# Tuning an antibody interface against glutathione peroxidase

This site on glutathione peroxidase poses a mixed chemical problem. Its loops expose backbone groups that need hydrogen-bond partners, while its helices set leucines beside lysines, whose long nonpolar stems end in a positive charge. An antibody Fv has to cover the greasy surfaces while accommodating the polar groups among them.

Target sequence: MSLYNTQIKTIKGDTTTLGAYQGKVLLIVNVASKCGLTPQYAELEALYKAQAANGLEILGFPCNQFLGQEPGSEDEIQQFCSLTYDVTFPLFSKLEVNGAGRHPLYQQLIAAQPLATANPGGQLKEKLGAKDLLPANDSDIMWNFEKFLVGKNGEVIARFAPDVSVTSELFQAALSKALA

Starting Fv: VH: DVQLQESGPSLVKPSQTLSLTCSVTGDSITSHFWSWIRKFPGNRLEYMGYVADEGITLYNPSLKSRISITRDTSKNQYYLDLNSVTTEDTATYYCANGFFEYWGQGTLVTVSA VL: DIVLTQSPATLSVTPGNSVSLSCRASQSEYSYFHWYQQKSHESPRLLIKFTKHLTSGIPSRFSGSGSGTDFTLSINSVETEDFGMYFCQQQDLFFPTFGGGTKLEIK

Numbering is sequential along each chain and follows no antibody scheme. All structures and binding effects here are model predictions, so experiments could tell a different story. Each step mutates the current lead, the best design so far, and is compared with it.

## Step 1: Heavy-chain F99Y and light-chain L93T

Heavy-chain F99, in CDR-H3, rests against target K34 and P71. Light-chain L93, in CDR-L3, contacts target L37, L124 and K127, and its backbone hydrogen-bonds to Q69.

Together, the mutations are predicted to diminish binding sharply, and the model finds no reliable placement for the antibody. Both add a hydroxyl to a nonpolar contact, which may be costly to bury, but neither can be singled out.

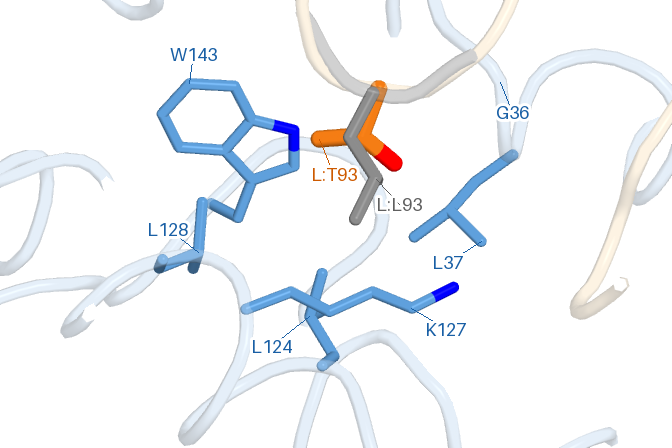
Light-chain L93T near target L37, L124 and K127, with the old side chain gray, the new one orange and target residues blue. The close-ups each come from a single predicted structure, whose polar contacts are dashed; the text goes by what most predictions agree on, which may be fewer bonds.

## Step 2: Heavy-chain F99K

Here the ring lying against target K34 and P71 gives way to a flexible, positively charged side chain.

The modelled interaction gets weaker. The lysine only grazes K34 and loses P71, although heavy-chain D53 picks up a contact with that proline. Losing the ring's broad surface probably hurts, and like charges may add to the cost.

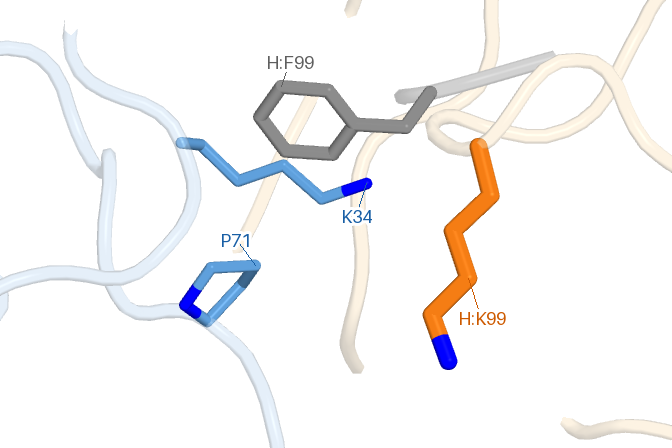
Heavy-chain F99K beside target K34 and P71.

## Step 3: Light-chain E29M

Light-chain E29, in CDR-L1, only brushes target Q123. Methionine removes its charge while keeping a long side chain.

This variant is predicted to bind much more weakly, with no dependable binding geometry. So faint a contact does not explain the loss. The glutamate may support its loop or complement the target's lysines from a distance.

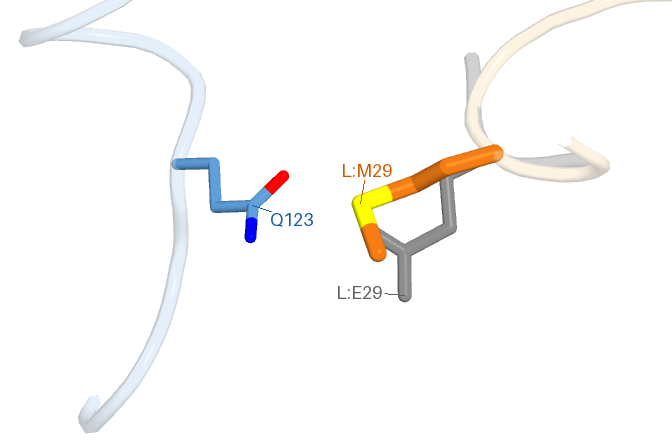
Light-chain E29M next to target Q123.

## Step 4: Light-chain Y30F

Light-chain Y30, in CDR-L1, lies against target L37, Q123, L124, K127 and D163, and hydrogen-bonds to D163 and the backbone of Q123. Phenylalanine lacks only its hydroxyl.

The mutation is predicted to diminish binding. The ring still meets L37, K127 and D163, but both hydrogen bonds disappear, along with the packing against Q123 and L124. The hydroxyl likely helps anchor the ring.

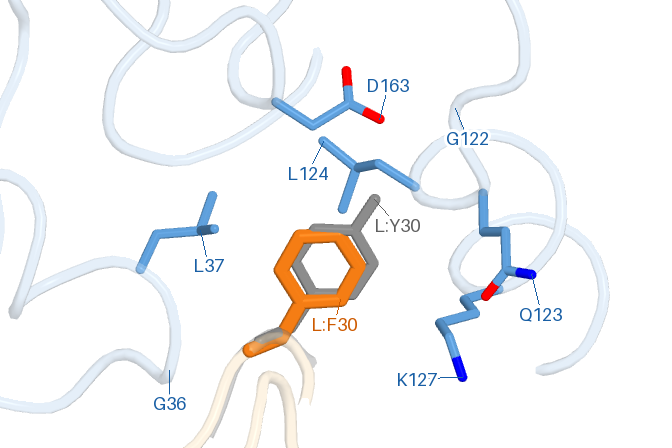
Light-chain Y30F among target L37, Q123, L124, K127 and D163.

## Step 5: Heavy-chain F99I

Isoleucine keeps heavy-chain position 99 nonpolar, but puts a shorter, branched side chain where the ring meets target K34 and P71.

The variant is predicted to bind more weakly. It holds K34 but loses P71, as lysine did. Hydrophobicity alone seems insufficient, and phenylalanine's reach and flat shape probably let it span both residues.

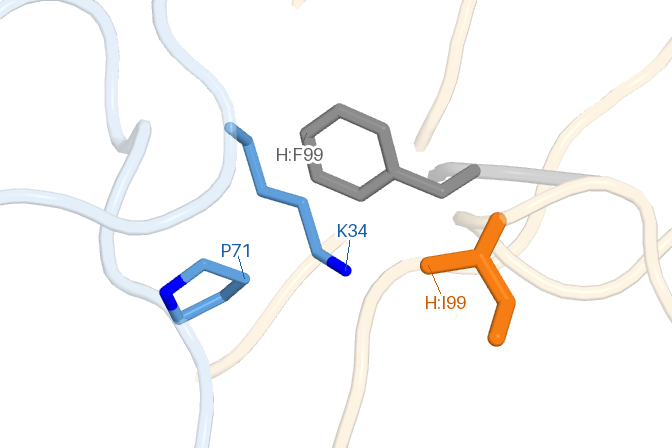
Heavy-chain F99I with target K34 and P71.

## Step 6: Heavy-chain L58A

Heavy-chain L58, in CDR-H2, makes glancing contact with target L67. Alanine trims it to a methyl group.

With this mutation, the modelled interaction gets weaker. The glancing contact remains, but heavy-chain I56 loses its hold on L67. A new salt bridge from heavy-chain D53 to target K94 and a hydrogen bond from light-chain Q27 to target K127 do not compensate. The leucine may support the nonpolar packing around L67.

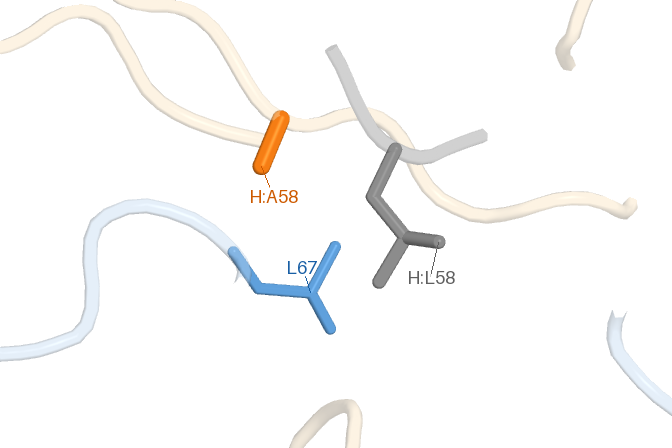
Heavy-chain L58A near target L67.

## Step 7: Heavy-chain F33P

Heavy-chain F33, in CDR-H1, also leans on target K34 and P71. Proline is smaller and restricts the backbone.

The mutation is predicted to boost binding, and this design becomes the current lead. The proline keeps P71 and trades K34 for G68, while heavy-chain I56 lets go of target L67. A compact, rigid residue may fit more closely against this glycine-containing target loop.

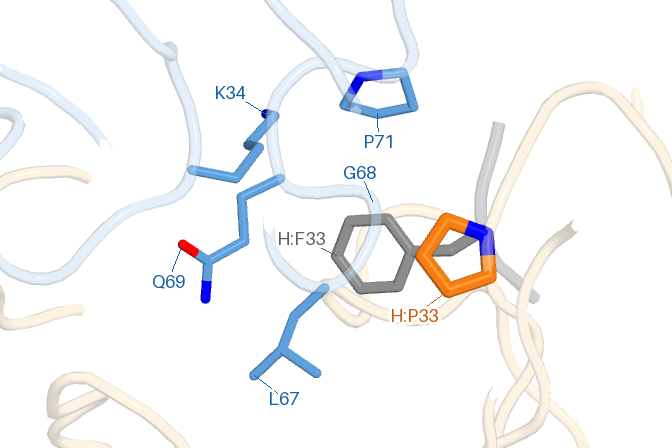
Heavy-chain F33P facing target K34, G68 and P71.

## Step 8: Heavy-chain E101W and light-chain Y30S

In the current lead, heavy-chain E101 of CDR-H3 forms a salt bridge with target K34. Light-chain Y30 contacts target L37 and K127 and retains its hydrogen bonds to Q123 and D163.

The modelled interaction gets far weaker, and the antibody's position becomes uncertain. Tryptophan cannot form the salt bridge, and serine lacks tyrosine's reach. This step alone cannot separate their effects.

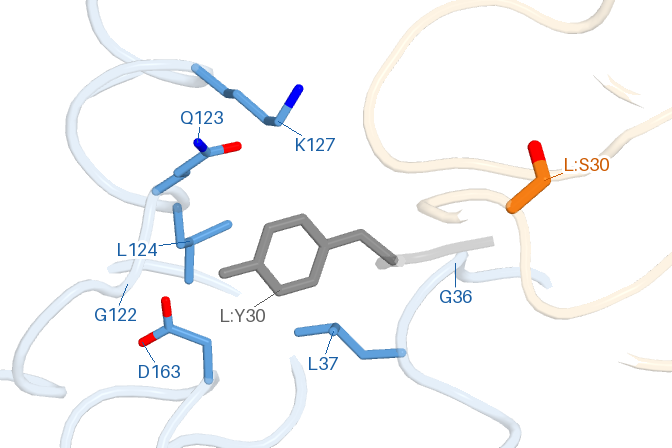
Light-chain Y30S, with the variant laid onto the earlier design's pose, near target L37, Q123, K127 and D163.

## Step 9: Light-chain D92K

Light-chain D92, in CDR-L3, touches target G36 only lightly in the current lead. Lysine reverses its charge and lengthens the side chain.

A large drop in binding is predicted, and no trustworthy complex emerges. Repulsion from nearby target K127 is one possibility, though the observed contact is too slight to establish a cause.

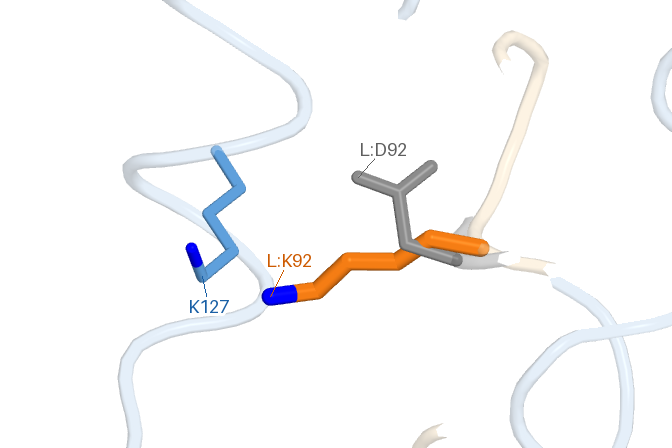
Light-chain D92K, with the variant laid onto the earlier design's pose, near target K127.

## Step 10: Light-chain Y30S

Serine now replaces light-chain Y30 with no accompanying mutation, removing the ring that sits among target L37, Q123, K127 and D163.

The design is predicted to bind far more weakly, again without a well-defined pose. This mutation is enough to produce a loss like that in step 8, leaving the effect of heavy-chain E101W unknown. Together with light-chain Y30F, it suggests that the ring supplies packing and also holds the hydroxyl within reach of its partners.

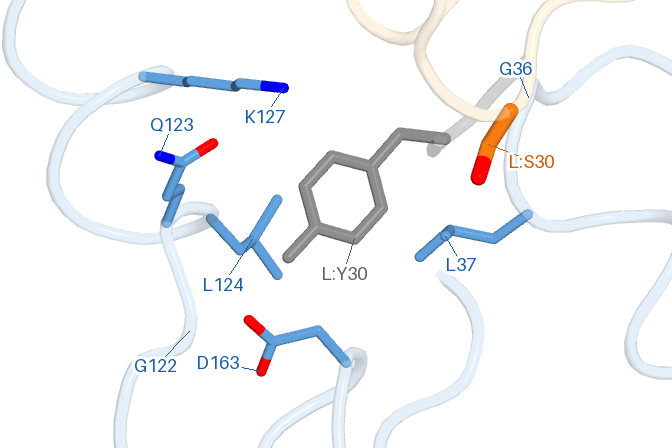
Light-chain Y30S amid target L37, Q123, K127 and D163.

## Step 11: Heavy-chain E54D and light-chain Q91R

Heavy-chain E54, in CDR-H2, has no consistent target contact in the current lead. Light-chain Q91, in CDR-L3, skims target G36.

The pair is predicted to boost binding greatly, and both mutations are carried forward. The aspartate still has no lasting contact, and the arginine only brushes target K34 and G36. Elsewhere, heavy-chain A52 now nestles against target L67, and heavy-chain D53 hydrogen-bonds to target N64. Better seating of CDR-H2 may explain the gain, but neither mutation can be credited alone.

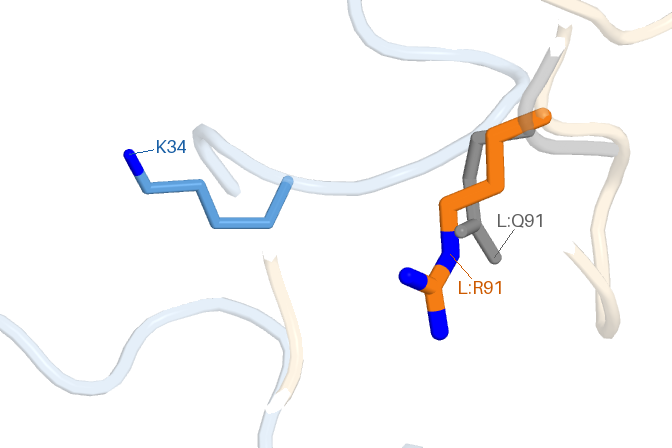
Light-chain Q91R beside target K34.

## Step 12: Heavy-chain I29S

Heavy-chain I29, in CDR-H1, makes no persistent contact with the target. Serine is smaller and polar.

Predicted binding weakens. The serine also stays clear of the target, and light-chain Y30 actually gains contact with target L124, so the contacts do not explain the result. Isoleucine may brace its loop from within the antibody.

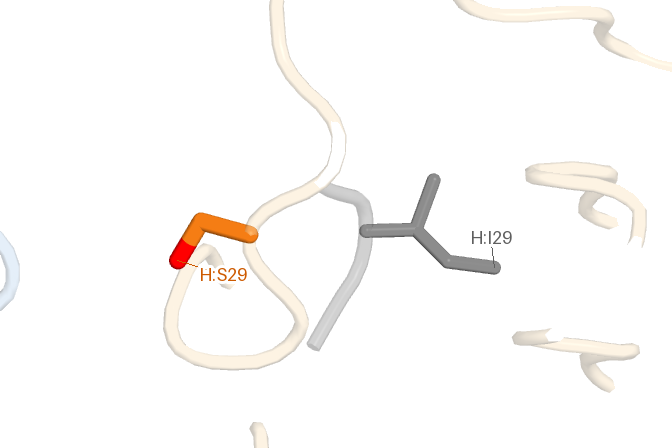
Heavy-chain I29S, with the old binder laid onto the new pose and no target residue close enough to draw.

## Step 13: Light-chain P96A

Light-chain P96, in CDR-L3, likewise has no regular partner on the target. Alanine relaxes its backbone constraint.

The variant is predicted to bind more tightly and takes over as the current lead. Alanine gains no stable contact itself, but heavy-chain L58 reaches target L133, while light-chain L93 loses target L37. The effect is probably indirect, perhaps a small adjustment in how the two chains meet the target.

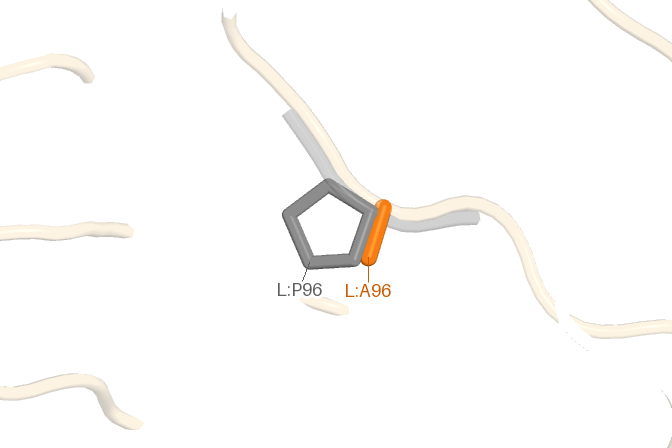
Light-chain P96A, with no target residue close enough to draw.

## Step 14: Light-chain H53N

Light-chain H53, in CDR-L2, sits against target T84 and hydrogen-bonds to its backbone. Asparagine offers a smaller polar group.

The modelled interaction is essentially unchanged, so the current lead keeps histidine. Asparagine preserves the packing against T84 without the hydrogen bond, suggesting that this bond contributes little.

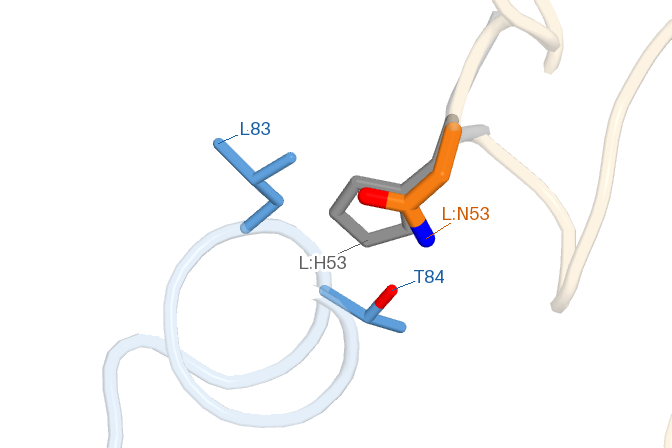
Light-chain H53N alongside target L83 and T84.

## What this target wants from a binder

The best design comes from step 13 and carries heavy-chain F33P and E54D with light-chain Q91R and P96A. Its interface is modelled with confidence, and it is predicted to bind much more tightly than the starting Fv.

Final Fv: VH: DVQLQESGPSLVKPSQTLSLTCSVTGDSITSHPWSWIRKFPGNRLEYMGYVADDGITLYNPSLKSRISITRDTSKNQYYLDLNSVTTEDTATYYCANGFFEYWGQGTLVTVSA VL: DIVLTQSPATLSVTPGNSVSLSCRASQSEYSYFHWYQQKSHESPRLLIKFTKHLTSGIPSRFSGSGSGTDFTLSINSVETEDFGMYFCQQRDLFFATFGGGTKLEIK

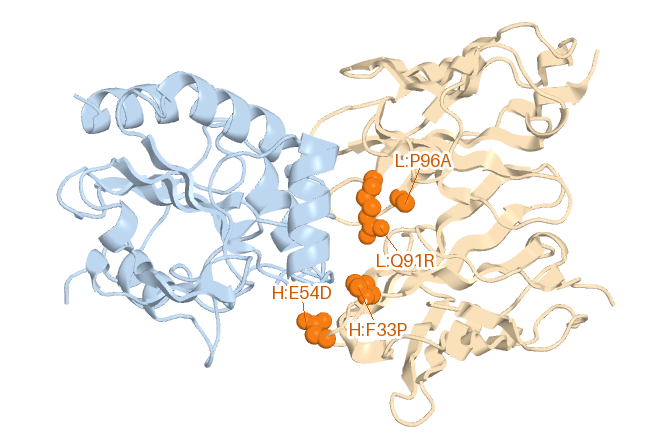
The final complex, with the target pale blue, the binder pale orange and side chains that differ from the start as orange spheres.

The predictions favor two aromatic anchors. Light-chain position 30 calls for tyrosine, with its ring against target L37 and K127 and hydrogen bonds to D163 and the Q123 backbone. Heavy-chain position 99 prefers phenylalanine spanning target K34 and P71. Nearby, compact proline suits heavy-chain position 33, against target G68.

Nonpolar packing surrounds these anchors. Heavy-chain L58 covers target L67 and L133, and fares better than alanine. Light-chain L93 and F94 line the target helix from L124 to K131, and light-chain F50 meets target T38, F80 and T84. Heavy-chain E101 pairs with target K34, and heavy-chain D53 hydrogen-bonds to target N64. Apart from L58, none of these supporting residues is tested alone.

The predictions argue against shrinking the anchors, replacing acidic light-chain E29 with methionine or D92 with lysine, and putting serine at heavy-chain I29. They tolerate histidine or asparagine at light-chain position 53, and favor heavy-chain D54 with light-chain R91 as a pair, plus alanine at light-chain position 96. Residues with little or no target contact can therefore shift predicted binding in either direction and deserve attention alongside the anchors.